Varying a minibinder against an abasic site processing protein

The starting design was a 65-residue minibinder that laid its first helix and the following loop against the target, an abasic site processing protein from Pseudomonadota. All structures and binding outcomes described here were computed, and none was measured.

Target sequence: MCGRFALKNPKALKEAFNLADAPELKPRYNIAPTQDIAIIRFSPAGRRLSMAFWGLIPSWAKEGDKHYSTINARAETVDTKPAFRHPFKFHRCLIPTDGFYEWHEAGGIKRPHHISRQDGAPFAMAGLWDIWNGPEGEVLSCSIIVTEANQFMKRLHDRMPVILDAKDYDAWLDPENHDTASLKRLLAPAPEDLLTEWEVSRELNNPRHEGVGCALPEDR

Starting design: QDFDDDEEFFTILLQAIYTLSMIKGEKYIDDDEVITLSKLRKLAKKFANKHFGGDWDKMMKFVLQ

Predicted starting complex, target first:
Amino acid sequence: MCGRFALKNPKALKEAFNLADAPELKPRYNIAPTQDIAIIRFSPAGRRLSMAFWGLIPSWAKEGDKHYSTINARAETVDTKPAFRHPFKFHRCLIPTDGFYEWHEAGGIKRPHHISRQDGAPFAMAGLWDIWNGPEGEVLSCSIIVTEANQFMKRLHDRMPVILDAKDYDAWLDPENHDTASLKRLLAPAPEDLLTEWEVSRELNNPRHEGVGCALPEDR
Amino acid sequence: QDFDDDEEFFTILLQAIYTLSMIKGEKYIDDDEVITLSKLRKLAKKFANKHFGGDWDKMMKFVLQ
């Protein structure tokens, strides 16, 4: 499962994604499930950033039974699973990040590793969103699509987020693009040479821990 | 206090369960599993029994710190 990431330089998002607006966001180094996260969606005025609850709540969820939905959707079944098939067809987004974390077991201990582009630039994880009409109003929520790890990532973990190429952003974001067969082909593992990694402190394990220290290399 | 009345507490608990699933490599939650409040209560009890010897107060201190 992909369950931790960073957005260390949110000021870079406007240019990196050609956003219509850039709301002010604070740097985040340890973004965890059940938190509000930035998503990017199509709008007629251009790409727009919104905050969404990380844990997709299906629109069909019953009002009287609070739902805490999954933080991930599996690329292999995203087009058939009841929670995801409608969002996959109609409610796609980008989830911007400049590094995500995965745990690797070495010597009987799982240790967190920071994974990013080699230049540290922001990139987009493929996401799904939905709106649930709860008792206190609409809840915008999202999930990260995960796929099989490429050979680079297999050294650390068996799954990875789907990382979209910028050339595919328009096709992915277009709400009128209902060609789910073509869209599903975009959910492949990233190129083998895209990413780099380093071990970070196990202080990252605590989701309340924040600051630049979360992403620094751990010397062992 | 009754856990049914503390939505913020259950959100923090769910975050802790996701965290420990990643750290321990145990499948408490499948990648694409829908989690209801009823399921979350069952997971919390199972989690307290496995990691805190059934000591609910000790688990609560862990997740609330």
């Amino acid at each position: 499962m992909c369950g931790r990431f960073a957005l260390k330089n949110p000021k870079a998002l406007k240019e990196a994604f050609n956003l219509a607006d850039a709301p002010e966001l604070k740097p985040r180094y340890n973004i965890a499930p059940t938190q509000d996260i930035a998503i990017i969606r199509f709008s007629p005025a251009g790409r727009r950033l919104s905050m969404a609850f990380w844990g997709l709540i299906p629109s069909w969820a019953k009002e009287g039974d609070k739902h805490y939905s999954t933080i991930n959707a599996r690329a292999e079944t995203v087009d058939t699973k009841p929670a995801f098939r409608h969002p996959f067809k109609f409610h796609r987004c980008l989830i911007p990040t400049d590094g995500f974390y995965e745990w690797h077991e070495a010597g009987g201990i799982k240790r967190p590793h920071h994974i990013s582009r080699q230049d540290g630039a922001p990139f987009a994880m493929a996401g799904l969103w939905d709106i649930w009409n709860g008792p206190e109003g609409e809840v915008l929520s999202c999930s990260i699509i995960v796929t099989e790890a490429n050979q680079f990532m297999k050294r650390l973990h068996d799954r990875m987020p789907v990382i979209l190429d910028a050339k595919d952003y328009d096709a992915w974001l277009d709400p009128e693009n209902h060609d789910t067969a073509s869209l599903k082909r975009l959910l492949a593992p990233a190129p083998e040479d895209l990413l780099t990694e380093w071990e970070v402190s196990r202080e990252l394990n605590n989701p309340r821990h924040e600051g630049v220290g979360c992403a620094l290399p751990e010397d062992r | 206090q009754d856990f049914d009345d503390d939505e913020e507490f259950f959100t923090i608990l769910l975050q802790a369960i996701y965290t420990l699933s990643m750290i321990k490599g145990e499948k408490y939650i499948d990648d694409d599993e829908v989690i209801t409040l009823s399921k979350l209560r069952k997971l919390a009890k199972k989690f307290a029994n496995k990691h805190f010897g059934g000591d609910w107060d000790k688990m609560m201190k862990f997740v609330l710190q």

On the binder's first helix, Q15 hydrogen-bonded to target T34 and the backbone of P33, while Y18, M22 and I23 covered a patch including target M1, I71 and W103. In the binder's loop, D31 and D32 formed salt bridges with target R74 and K81, and I35 made a backbone hydrogen bond to target Y68. Each variant was built on, and compared with, the best design so far, called the current lead.

The first variant was K24F, and predicted binding was preserved. Neither lysine nor phenylalanine made steady contact with the target from this loop position, so the ring apparently had nothing to pack against. The starting design remained the lead.

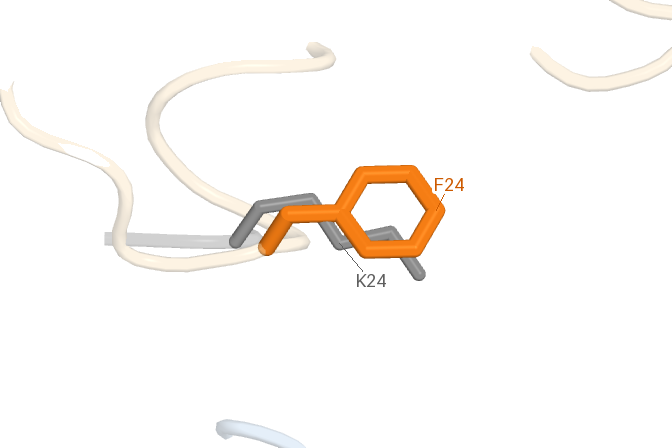
K24F, with no target residue near enough to draw; close-ups show old side chains in gray, new ones in orange and target residues in blue. Throughout, dashed lines are the polar contacts of just the one model drawn; the description keeps to bonds found in a majority of the models.

For E7Y/I23E, the prediction was much worse binding. Binder E7 had formed a salt bridge with target K66, and I23 had rested on target W103 and N205. The variant could not be placed reliably, so its contacts were unknown. Losing the charge pair or putting a carboxylate against tryptophan could each have been costly, and both replacements were dropped.

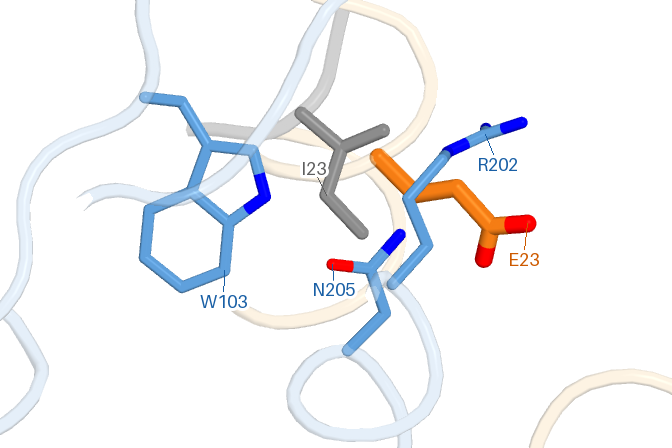
I23E beside target W103, R202 and N205.

Under L64F, the modelled interface became much stronger. The leucine, on the binder's third helix, had only grazed target R208. Phenylalanine lay against target P207 and R208, and its backbone hydrogen-bonded to target N206. A flat aromatic ring suits both proline and the long stem of arginine, so it probably anchored a loosely held end of the binder. This variant became the current lead.

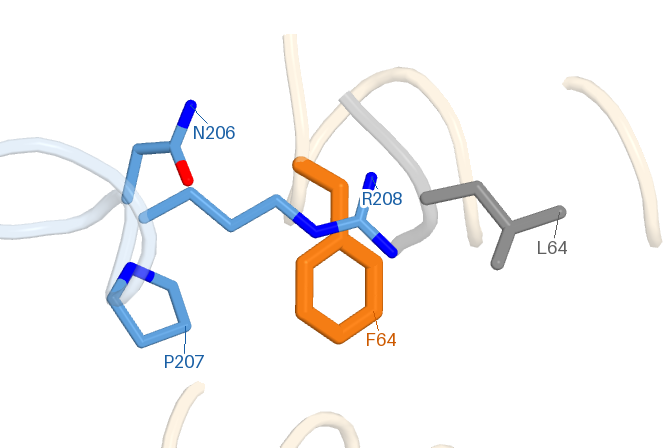
L64F with target N206, P207 and R208, the old binder laid onto the new pose.

For M22D/I35F, the model expected binding to fall. Binder M22 had reached target M1, G3, R4 and W103, whereas aspartate kept only W103 and sat near the like charge of target E102. Binder I35 had shared a backbone hydrogen bond with target S69 in the lead, but phenylalanine merely brushed target K66 through S69. Either loss could have mattered, and neither replacement was kept.

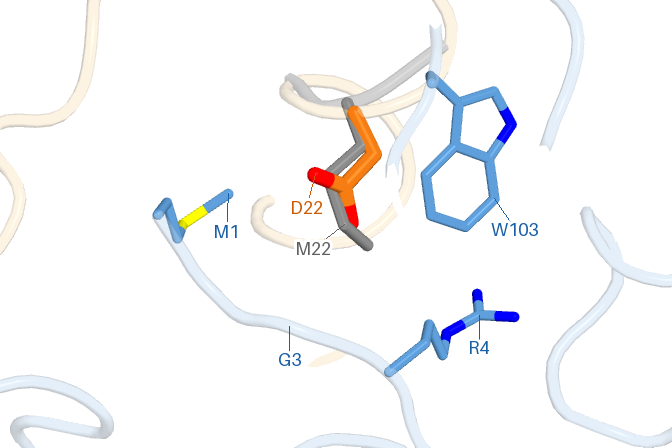
M22D among target M1, G3, R4 and W103.

F10N/M22L drew attention for a predicted improvement in binding. Binder F10 had leaned on target H67 and S69, while asparagine had no steady partner. Leucine at binder position 22 kept target M1, G3 and W103 but gave up R4. Fewer contacts did not explain a better result. Perhaps the less flexible leucine suited the patch, or the ring at position 10 had fitted awkwardly. Both replacements joined L64F in the current lead.

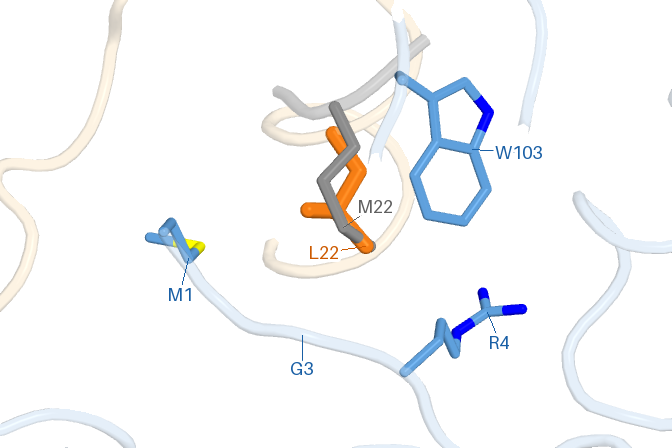
M22L among target M1, G3, R4 and W103.

Once Q15F/Y18W was made, the binder was predicted to grip the target far more loosely than the current lead did. Binder Q15 had hydrogen-bonded to target P33 and T34, and Y18 had nestled against target M1, P33 and I71. No dependable arrangement of the new complex emerged. Phenylalanine could not supply glutamine's hydrogen bonds, and tryptophan may have been too large, but their effects could not be separated. The lead was unchanged.

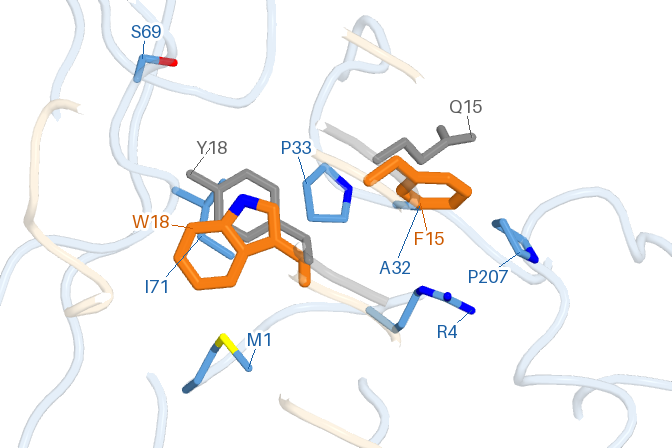
Q15F/Y18W with target M1, R4, A32, P33, S69, I71 and P207.

With N10F/L22D, computed binding was greatly diminished. The restored binder F10 touched target H67, where asparagine had been free. Aspartate at position 22 retained target W103 but lost leucine's contacts with M1 and G3, and binder I23 also came away from W103. A short, charged side chain seemed poor cover for this patch, although F10 may have shared the blame. The pair was discarded.

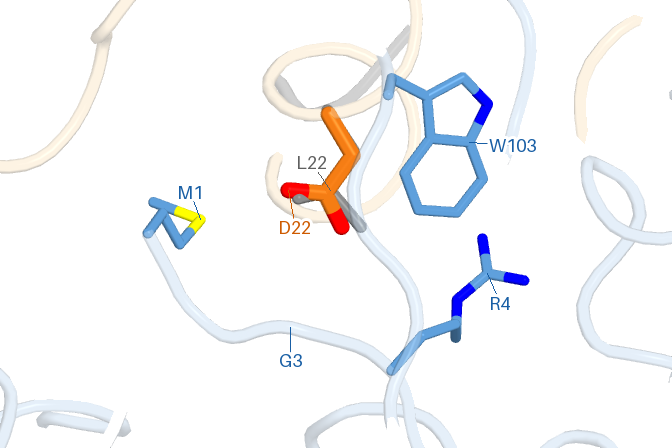
L22D beside target M1, G3, R4 and W103.

L22D/I35F was predicted to bind worse. Binder D22 again lost target M1 and G3 and approached the negative E102. Binder F35 settled against target Y68, and its backbone hydrogen bond moved there from S69. New hydrogen bonds elsewhere, including binder D32 to target T77, apparently did not compensate, and the lead stood.

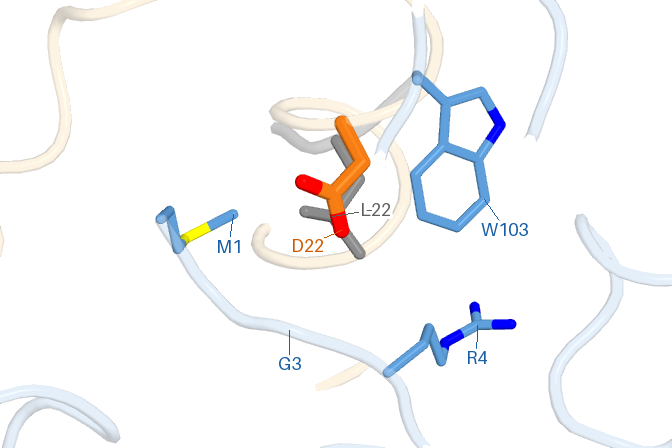
L22D with target M1, G3, R4 and W103 around it.

Under Y18F, which removed only a hydroxyl group, the predicted interface became weaker. The ring still met target M1, P33 and I71, but binder Q15 lost its hydrogen bond to target P33 and its contact with P207, and binder I29 left target M1. The hydroxyl had no steady hydrogen bond to the target in the lead, so it may have helped indirectly, by seating the helix. Tyrosine stayed.

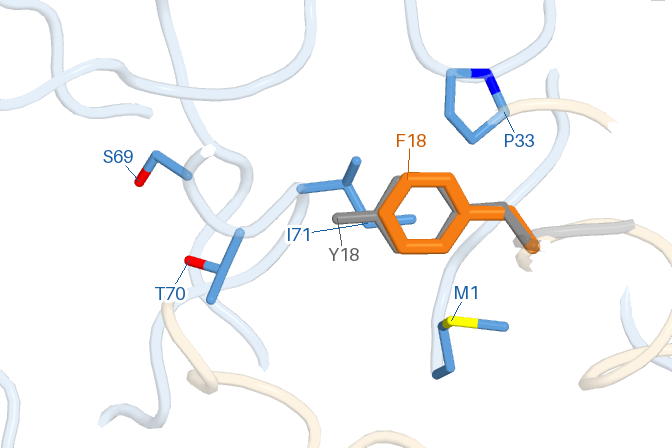
Y18F with target M1, P33, S69, T70 and I71.

For N10Q, the model expected binding to hold. Neither amide engaged the target steadily, so the extra length of glutamine seemed immaterial. The lead kept asparagine.

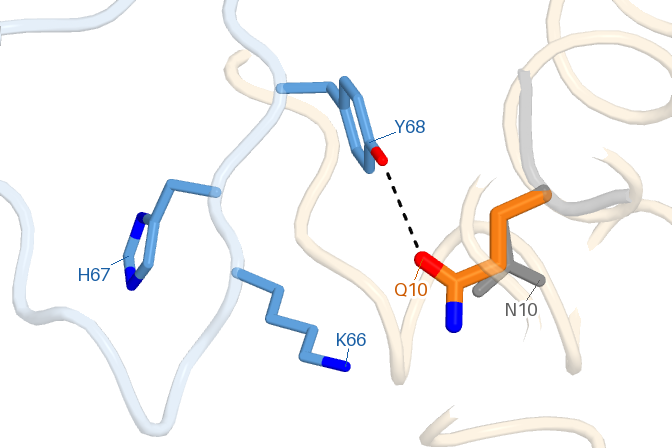
N10Q near target K66, H67 and Y68.

N10F/I35F drew attention for a large predicted loss of binding. Binder F10 regained target H67, while F35 pressed on target S69 and shifted its backbone hydrogen bond from S69 to H67. Binder I29, D32 and V34 lost their packing on target M1, A73 and T70, respectively. Two rings along the same target loop may have displaced the binder's own loop. Neither was carried forward.

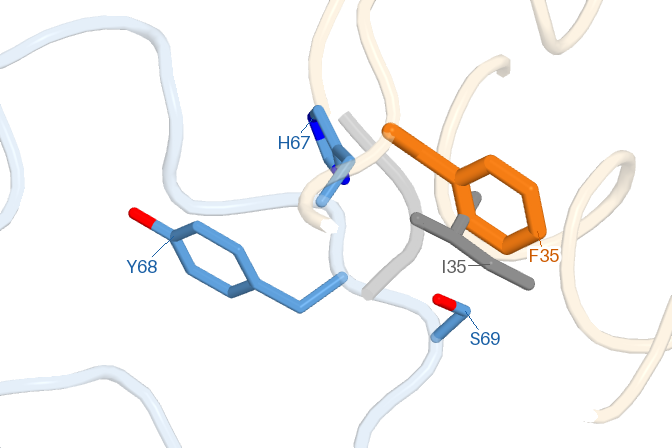
I35F beside target H67, Y68 and S69.

Once I35L was made, the binder was expected to hold the target more loosely than the current lead did. The backbone hydrogen bond moved from target S69 to Y68. Isoleucine branches close to the backbone and favors extended conformations, so it may have supported this pairing better than leucine or phenylalanine could. I35 was retained.

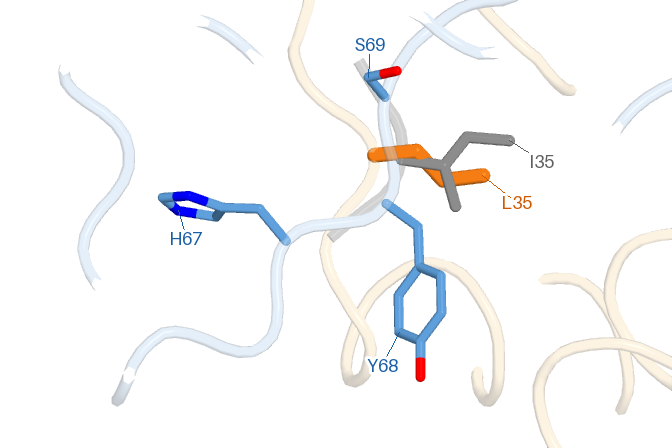
I35L beside target H67, Y68 and S69.

With D30E/I35F, predicted binding was diminished. Binder D30 had skimmed target M1, and glutamate found no lasting contact. Binder F35 lost the backbone hydrogen bond to target S69 and only grazed that loop. The result resembled other replacements of I35, though D30E was not tested alone. The lead did not change.

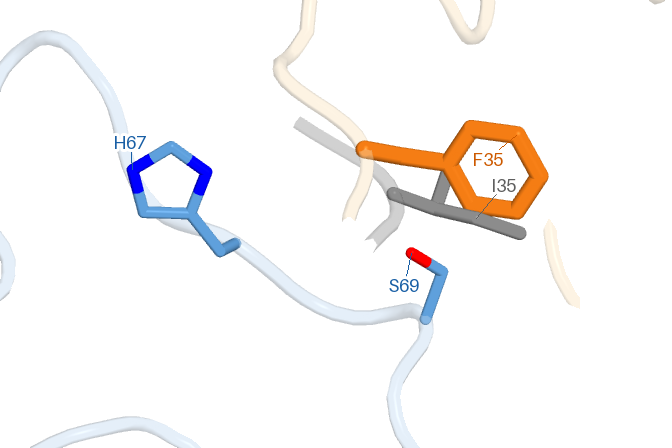
I35F near target H67 and S69.

For E33Y, the computed verdict was worse binding. Glutamate had lightly touched target S69 and T70, and tyrosine added only a glancing contact with target Y68. Meanwhile, binder D31 lost its hydrogen bond to the backbone of target M1 and its packing on V146, and binder I29 also left M1. The ring seemed to disturb its neighbors for little return, and it was not kept.

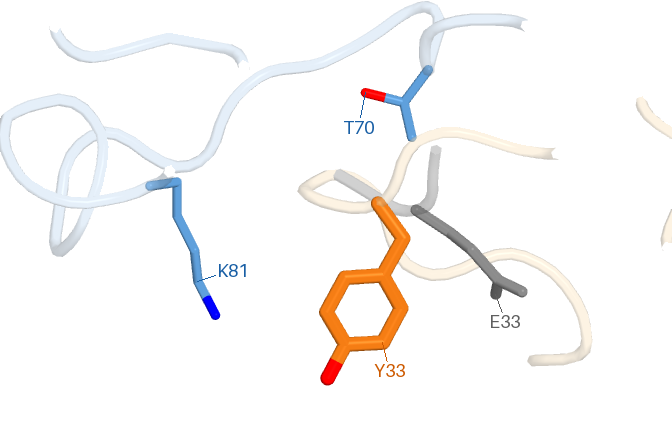
E33Y near target T70 and K81.

Under I29L/V63F, the modelled interface became much weaker. Binder I29 had rested on target M1, which leucine no longer held. Binder V63 had sat against target P207, whereas phenylalanine only brushed R208. The adjacent binder F64 also lost target P207 and its hydrogen bond to N206, suggesting crowding, although I29L could have contributed to the decline. Both replacements were dropped.

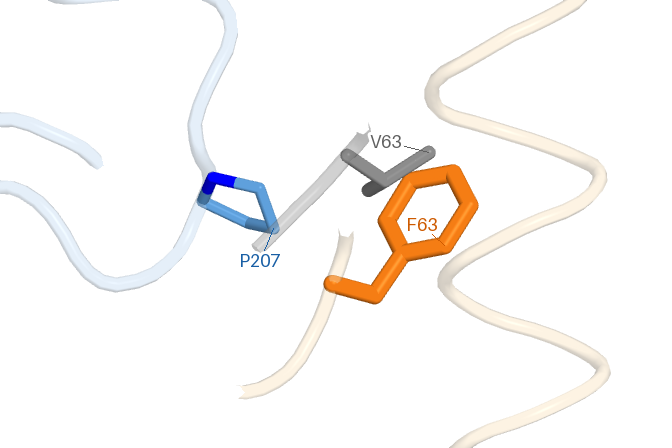
V63F beside target P207.

The best design overall was therefore F10N/M22L/L64F, with a confidently modelled interface and far better predicted binding than the start.

Final design: QDFDDDEEFNTILLQAIYTLSLIKGEKYIDDDEVITLSKLRKLAKKFANKHFGGDWDKMMKFVFQ

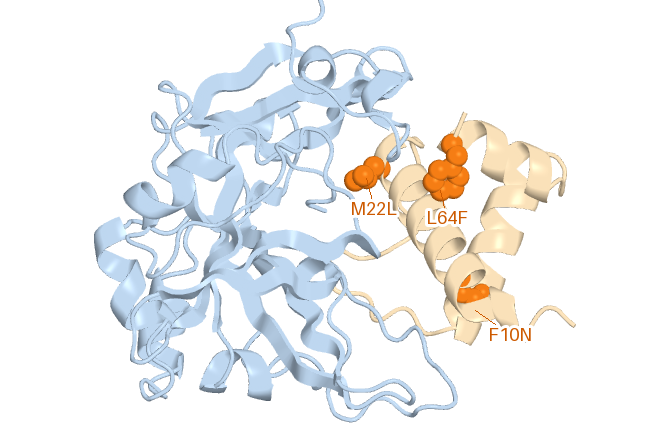
The final complex, with the target in pale blue, the binder in pale orange and side chains that differ from the start as orange spheres.

For this target, the predictions favored an aromatic ring at binder position 64 against target P207 and R208, the clearest single gain, beside a small valine at 63. On the first helix, they favored hydrogen-bonding glutamine at 15, tyrosine at 18, and nonpolar leucine and isoleucine at 22 and 23 against target W103, with a polar amide at 10. In the loop, the best model had I29 on target M1, acidic D31 and D32 facing target R74, R159 and K81, and isoleucine at 35 pairing with the target's backbone. The predictions argued against replacing Y18 or I35 even conservatively, and against tyrosine at 33. On the less direct evidence of paired replacements, they also disfavored acids at 22 and 23 and phenylalanine at 10, 15, 35 and 63.